Biochemist: The target is the microcin J25-processing protein McjB C-terminal domain-containing protein from Caldicellulosiruptor.

Target sequence: MIMGIFYILVLYKFANLQKVVEYIKRKSKKNKELTDIIQVAEKCCKIIDNNFIFEKLKLTCLKRSLILFYLCSNYKGKVSLVIGFRCEKTENHKKILGHAWIEIDDIPMFERGNVQQIYKKAYIYTI

Starting minibinder: MKVVPGFEDEPLLVKKDGKWRRFNKIVVDPDNIYFVGVKEDGTEEVLTESLMNFPEIEIRIED

The predicted pose of the binder on its target:
Amino acid sequence: MIMGIFYILVLYKFANLQKVVEYIKRKSKKNKELTDIIQVAEKCCKIIDNNFIFEKLKLTCLKRSLILFYLCSNYKGKVSLVIGFRCEKTENHKKILGHAWIEIDDIPMFERGNVQQIYKKAYIYTI
Amino acid sequence: MKVVPGFEDEPLLVKKDGKWRRFNKIVVDPDNIYFVGVKEDGTEEVLTESLMNFPEIEIRIED
Repeated sequence: MIMGIFYILVLYKFANLQKVVEYIKRKSKKNKELTDIIQVAEKCCKIIDNNFIFEKLKLTCLKRSLILFYLCSNYKGKVSLVIGFRCEKTENHKKILGHAWIEIDDIPMFERGNVQQIYKKAYIYTI
Repeated sequence: MKVVPGFEDEPLLVKKDGKWRRFNKIVVDPDNIYFVGVKEDGTEEVLTESLMNFPEIEIRIED
């Protein structure tokens, strides 16, 4: 588990996104129930979503989502990696923000907001 | 390739090497994000970035 996460982050550094997600798909066993997956993923979020750890590991929403995608990849149902974009108006300009998250059975997981409602999906990869 | 919805023809500014560059469209494929625009001579200009770098790319809509 921990060694697999490390390998994903190394592969991320030296390969493209397609290779990373296809590696995860090849390693997925599709043999776990939803409750098993959620328990593992929630423990991971408590650790990596700590501000010190998040900054020390130089995580981004994409790296976070790839870790969670890997941890949930053994779920027997549908798991998707999603990237979306939205426009945000600031006082002086409009900026475009990207966000990455995972969906389990088409439901966004481990997110604080309604990401499906505020981001326009540009990329979806499903196992 | 997929044009990102809502960004088919927008006045975009993308920060590259400390400078803001002008584009009109965002296109995505499984590996890359492309910013597409038209140069002064009428030819297409494309800035290609790895999709994995998207959290670090600064993008604005020009006012």

Structural biologist: Every structure and binding outcome here is computed, not measured.

Biochemist: What does lysine in place of the binder's Asp31 do?

Structural biologist: It is expected to enhance affinity, and this design becomes the incumbent. The loop aspartate touches target Asn16 and hydrogen-bonds to the Gln18 backbone. Lysine loses that bond but lies against both residues, so longer reach or removal of the negative charge may help.

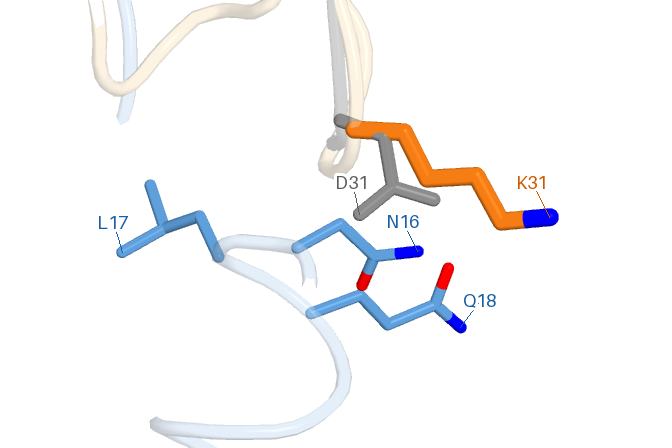
Lysine replacing Asp31 near target Asn16, Leu17 and Gln18, with the old side chain gray, the new orange and target residues blue. Only one of the repeated predictions is pictured each time, with dashes for its possible hydrogen bonds; the discussion ignores those that don't recur across predictions.

Biochemist: And isoleucine in place of Phe54, with lysine in place of Arg60?

Structural biologist: The pair is predicted to be severely damaging, leaving no reliable binding mode. Phe54 reaches from a loop into a pocket of target Cys61, Leu62, Ile83, Phe85, Gly98, His99 and Ala100, which isoleucine may underfill. Arg60, on a strand, hydrogen-bonds to target His93, so either change could matter.

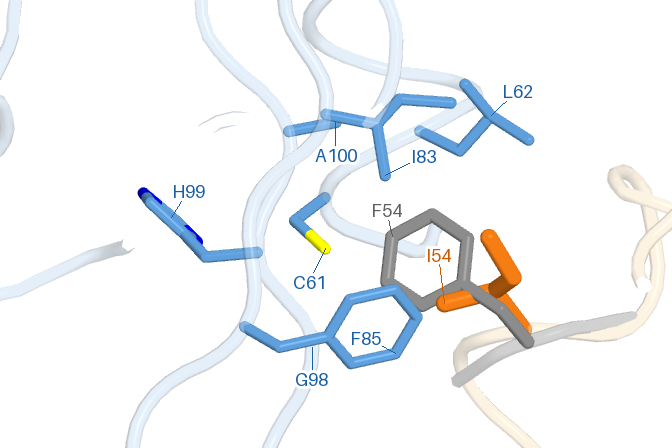
Isoleucine replacing Phe54 among target Cys61, Leu62, Ile83, Phe85 and Ala100.

Biochemist: What about arginine in place of Lys31?

Structural biologist: It is predicted to be tolerated, without gain, so lysine stays. Arginine keeps contact with target Gln18 but leaves Asn16. Either long, positive side chain seems to serve.

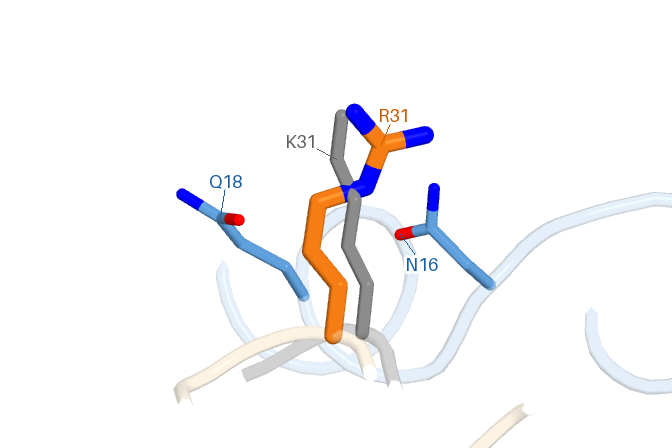
Arginine replacing Lys31 beside target Asn16 and Gln18.

Biochemist: Tyrosine in place of Phe7, plus leucine in place of Asp63?

Structural biologist: The predicted effect is negative. Either ring at loop position 7 touches target Ile96, while the terminal leucine meets target His93 and Lys94, where aspartate makes no lasting contact. These contacts do not explain the decline.

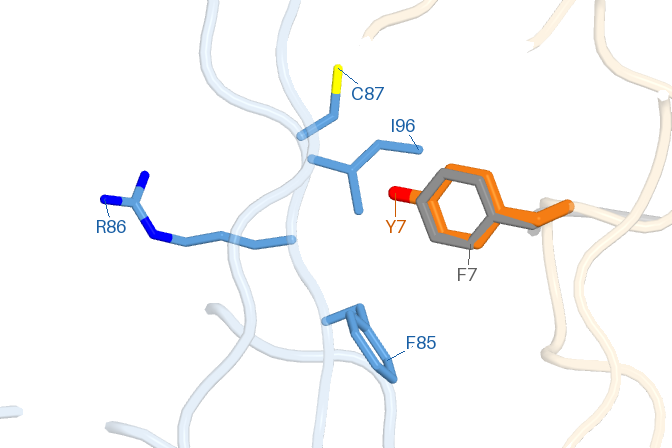
Tyrosine replacing Phe7 near target Phe85, Arg86, Cys87 and Ile96.

Biochemist: How about tryptophan in place of Val28 and alanine in place of Arg60?

Structural biologist: The calculation strongly disfavors them and cannot place the binder confidently. Val28, on a strand, rests against target Ala122, where tryptophan may be too bulky. Alanine also cannot make arginine's hydrogen bond to target His93, so the cause is ambiguous.

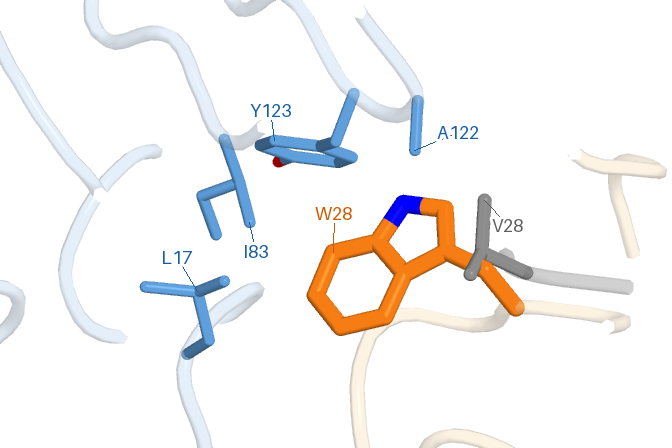
Tryptophan replacing Val28 near target Leu17, Ile83, Ala122 and Tyr123.

Biochemist: Take lysine in place of Met52 and glutamate in place of Pro55.

Structural biologist: Together these loop changes are predicted to be advantageous, and both enter the incumbent. Lysine gives up methionine's contacts with target Asn16, Leu17 and Leu62, but keeps the Tyr12 contact and main-chain bond, adding hydrogen bonds to the backbone of Tyr12, Lys13 and Ala15. Carbonyls at a helix end would suit its positive charge.

Where proline only grazes target Thr60, glutamate hydrogen-bonds to it and to the Cys61 backbone. Either change could supply the benefit.

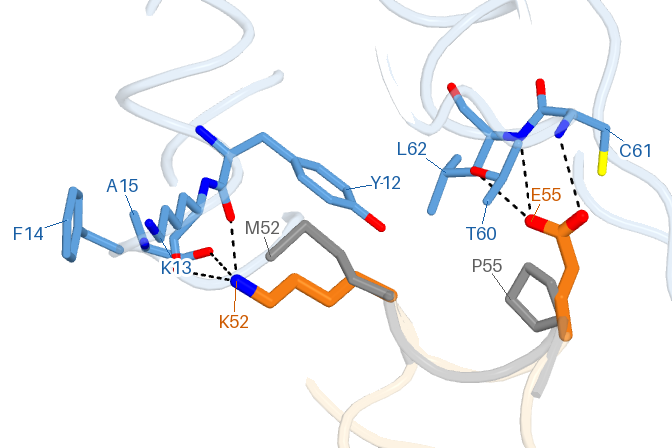
Lysine replacing Met52 and glutamate replacing Pro55, with target Tyr12, Lys13, Ala15, Thr60 and Cys61.

Biochemist: What comes of aspartate in place of Pro30 and proline in place of Phe54?

Structural biologist: They are expected to reduce affinity sharply, and no dependable complex emerges. Pro30, in a loop, touches target Gln18. Losing the Phe54 ring probably empties much of the pocket around target Leu62 and Phe85, though aspartate may contribute.

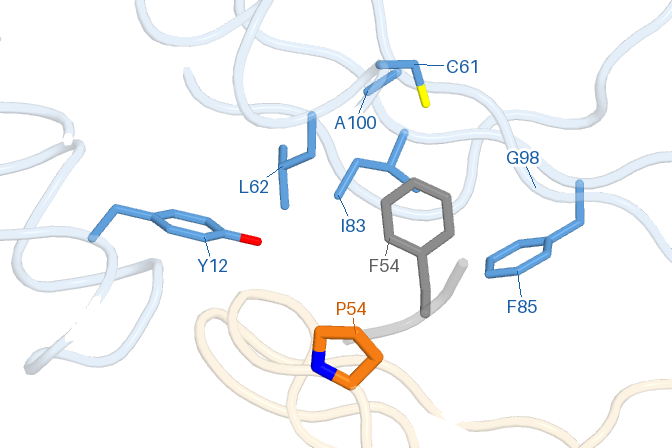
Proline replacing Phe54, overlaid on the incumbent's pose, among target Cys61, Leu62, Ile83 and Phe85.

Biochemist: And arginine in place of Asn24, with glutamate in place of Pro30?

Structural biologist: This design is favored by the calculation and becomes the incumbent. The contacts offer no clear reason. Strand position 24 has no steady target partner either way, and glutamate touches target Gln18 as proline does. Binder Lys52 even loses its bond to target Lys13, and binder Glu55 loses its Thr60 contact and Cys61 backbone bond.

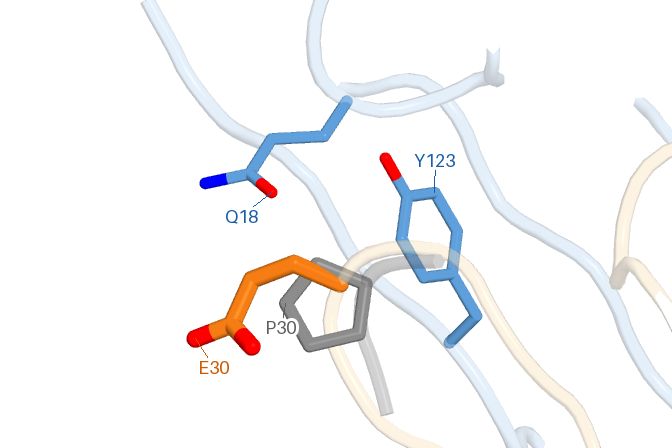
Glutamate replacing Pro30 near target Gln18 and Tyr123.

Biochemist: How do tyrosine in place of Lys2 and leucine in place of Lys31 fare?

Structural biologist: Their predicted effect is strongly negative. Lys2, in the opening loop, hydrogen-bonds to the backbone of target Lys121, whereas tyrosine just touches Ala122. Leucine keeps the target Asn16 contact and adds Gln18. The lost bond is a suspect, but both positive charges also disappear.

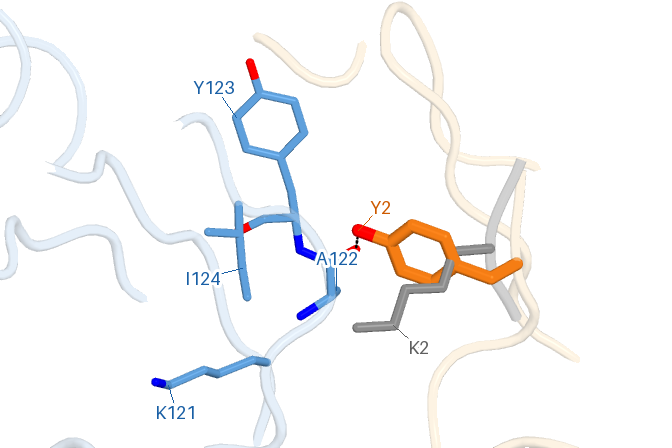
Tyrosine replacing Lys2 near target Lys121, Ala122, Tyr123 and Ile124.

Biochemist: What about asparagine in place of Leu12?

Structural biologist: It is predicted to be highly damaging, with the binder's position left uncertain. This strand leucine only brushes target Ile96, too little to explain the result. Perhaps it supports the binder's own hydrophobic core.

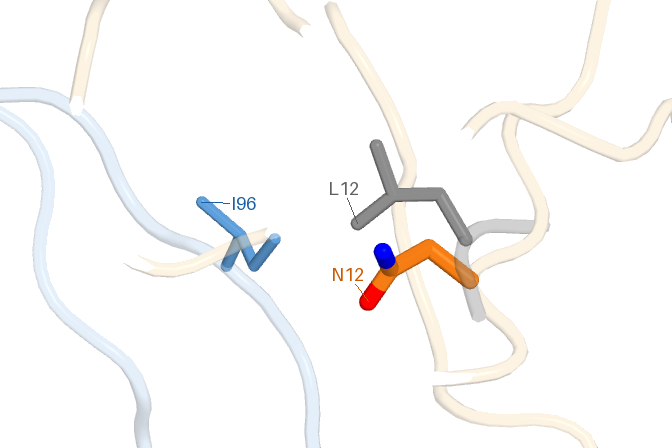
Asparagine replacing Leu12, overlaid on the incumbent's pose, near target Ile96.

Biochemist: Tryptophan in place of both Ile33 and Lys52?

Structural biologist: The calculation heavily disfavors this design and finds no convincing arrangement. Ile33, on a strand, meets target Phe85, while Lys52 bonds to the backbone of target Tyr12 and Ala15. Large rings could crowd either site, and position 52 loses its charge.

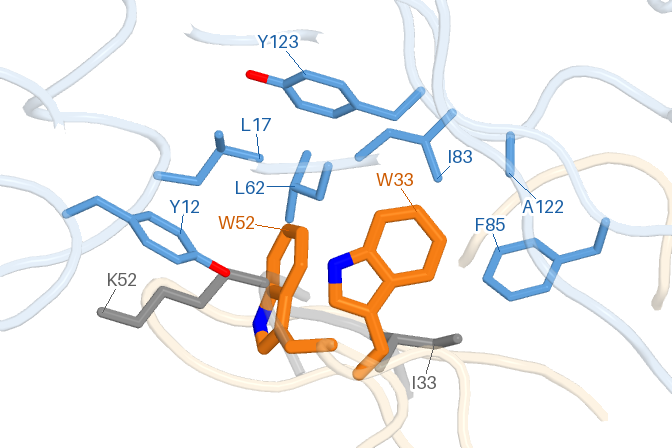
Tryptophans replacing Lys52 and Ile33 near target Tyr12, Leu17, Leu62, Ile83 and Phe85.

Biochemist: What does tyrosine in place of Lys2 do alone?

Structural biologist: It is expected to reduce affinity greatly. The bond to the target Lys121 backbone disappears, and tyrosine finds no steady partner. This change therefore suffices for a large predicted loss, leaving the effect of leucine at 31 unresolved.

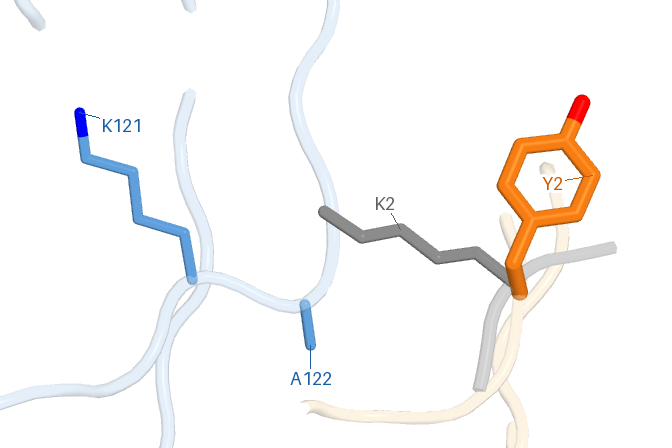
Tyrosine replacing Lys2 beside target Lys121 and Ala122.

Biochemist: And arginine in place of both Lys2 and Lys31?

Structural biologist: The predicted effect is neutral, so the lysines remain. Arg2 preserves the target Lys121 backbone bond, suggesting that a long, positive donor suits this position. Arg31 touches target Asn16 and adds a hydrogen bond to Gln18, with no net benefit.

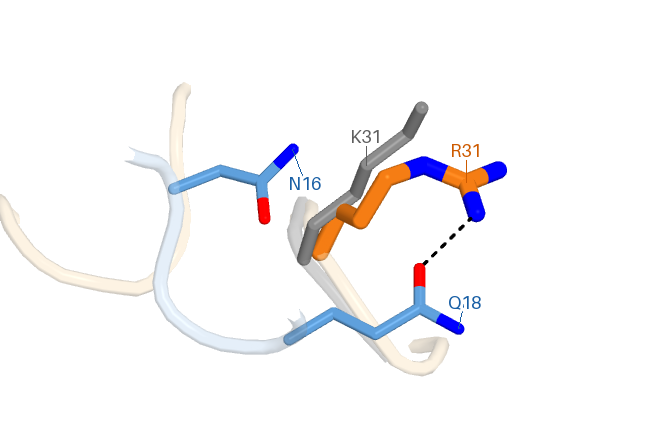
Arginine replacing Lys31, with target Asn16 and Gln18.

Biochemist: How does serine in place of Leu51 turn out?

Structural biologist: The predicted effect is severely negative, and no trustworthy pose remains. This loop leucine nestles against target Leu17, Ile83 and Tyr123. Small, polar serine presumably cannot cover that hydrophobic patch.

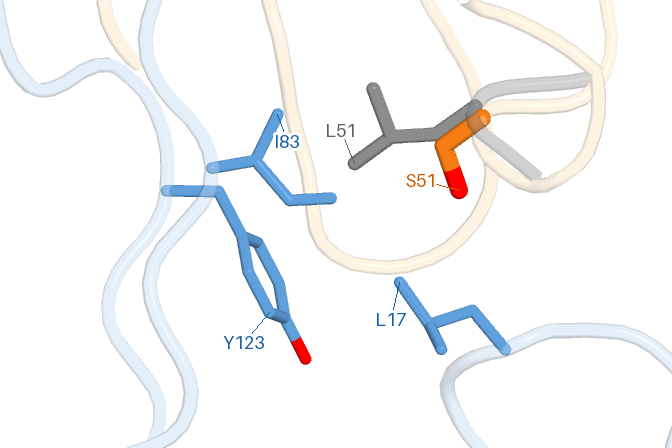
Serine replacing Leu51 among target Leu17, Ile83 and Tyr123.

Biochemist: Consider leucine in place of both Val28 and Phe54.

Structural biologist: That is expected to reduce affinity substantially. Leu28 keeps target Ala122 and adds Ile83, but Leu54 no longer reaches target Cys61, Leu62 or Ala100. Binder Lys2, Ile33 and Leu51 also lose contacts, despite some gains elsewhere. An underfilled pocket is plausible, as is displacement by the larger residue at 28.

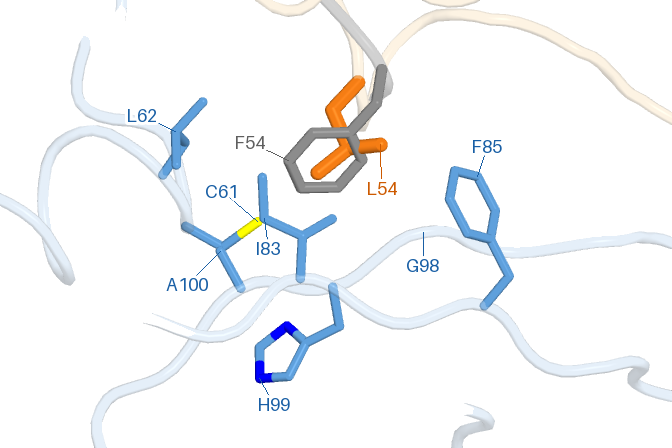
Leucine replacing Phe54 among target Cys61, Leu62, Ile83, Phe85 and Ala100.

Biochemist: What of tyrosine in place of Lys52 and glutamine in place of Glu55?

Structural biologist: They are disfavored by the calculation. Tyrosine retains the bonds to target Tyr12 and Ala15 and extends to Asn16 and Leu17. Glutamine keeps target Cys61 and adds a Gly98 backbone bond. Those gains leave the outcome unexplained, though both charges vanish and binder Leu51 loses target Ile83.

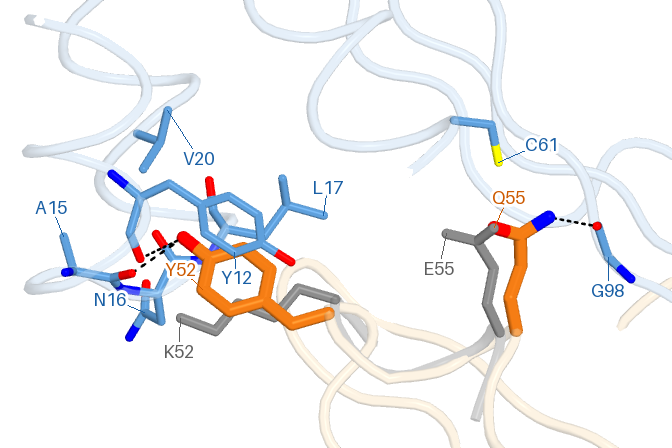
Tyrosine replacing Lys52 and glutamine replacing Glu55, with target Tyr12, Ala15, Asn16, Leu17, Cys61 and Gly98.

Biochemist: And asparagine in place of Val28?

Structural biologist: It is predicted to be very damaging, with no well-defined complex. Valine offers target Ala122 a compact nonpolar surface and favors strand structure. Asparagine probably serves neither role well.

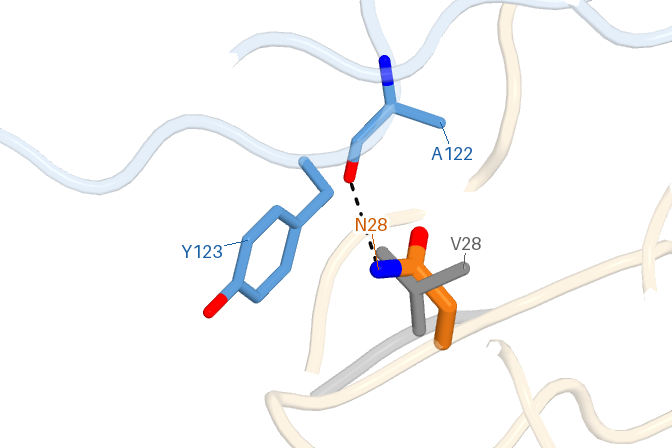
Asparagine replacing Val28 beside target Ala122 and Tyr123.

Biochemist: Isoleucine in place of Lys2, with leucine in place of Ile26?

Structural biologist: The pair is strongly disfavored by the calculation, which settles on no reliable placement. Isoleucine's side chain cannot donate the bond to target Lys121, echoing tyrosine. Ile26 scarcely reaches target Ile96, but changing it could disturb its own strand.

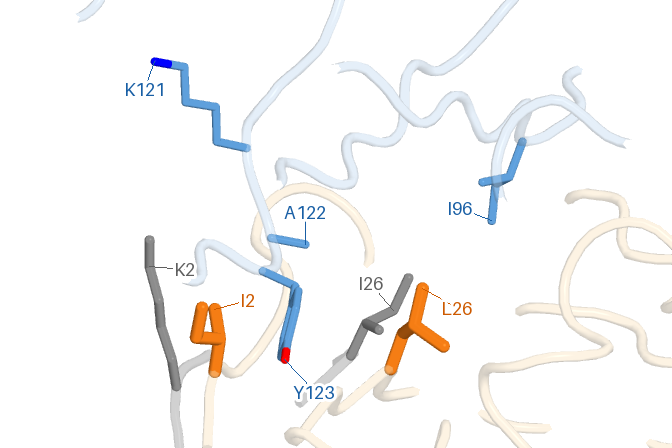
Isoleucine replacing Lys2 and leucine replacing Ile26, with target Ile96, Lys121, Ala122 and Tyr123.

Biochemist: Which design comes out best overall?

Structural biologist: The one carrying Arg24, Glu30, Lys31, Lys52 and Glu55. Its predicted binding is far better than the starting design's, and its interface is modelled with confidence.

Final sequence: MKVVPGFEDEPLLVKKDGKWRRFRKIVVDEKNIYFVGVKEDGTEEVLTESLKNFEEIEIRIED

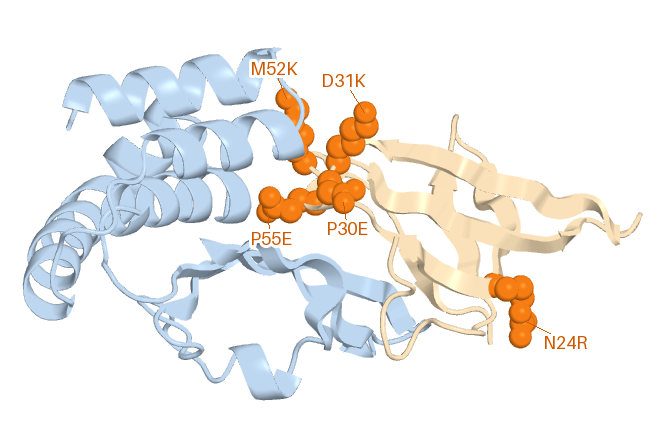
The final complex, target pale blue and binder pale orange, with side chains that differ from the start as orange spheres.

Biochemist: So what does this target want from a binder?

Structural biologist: The predictions favor a hydrophobic center: binder Phe54 in the pocket around target Leu62 and Phe85, Leu51 against target Leu17, Ile83 and Tyr123, and compact Val28 against target Ala122. Binder Phe7 and Ile33 also cover target Phe85. Binder Ile59 and Ile61, never varied, pair backbone to backbone with target Ile96 and Lys94, while binder Arg60 meets target His93.

Around that center, they favor lysine or arginine at binder position 2 for the target Lys121 backbone, and at 31 near target Asn16 and Gln18. Lys52 with Glu55, and Arg24 with Glu30, are supported as pairs.

They argue against small polar replacements for binder Leu12, Val28 or Leu51, and against tyrosine at 2. Shrinking Phe54 or putting tryptophan at 28, 33 or 52 also looks risky, although those changes never appear alone. Extra contacts by themselves do not ensure better predicted binding.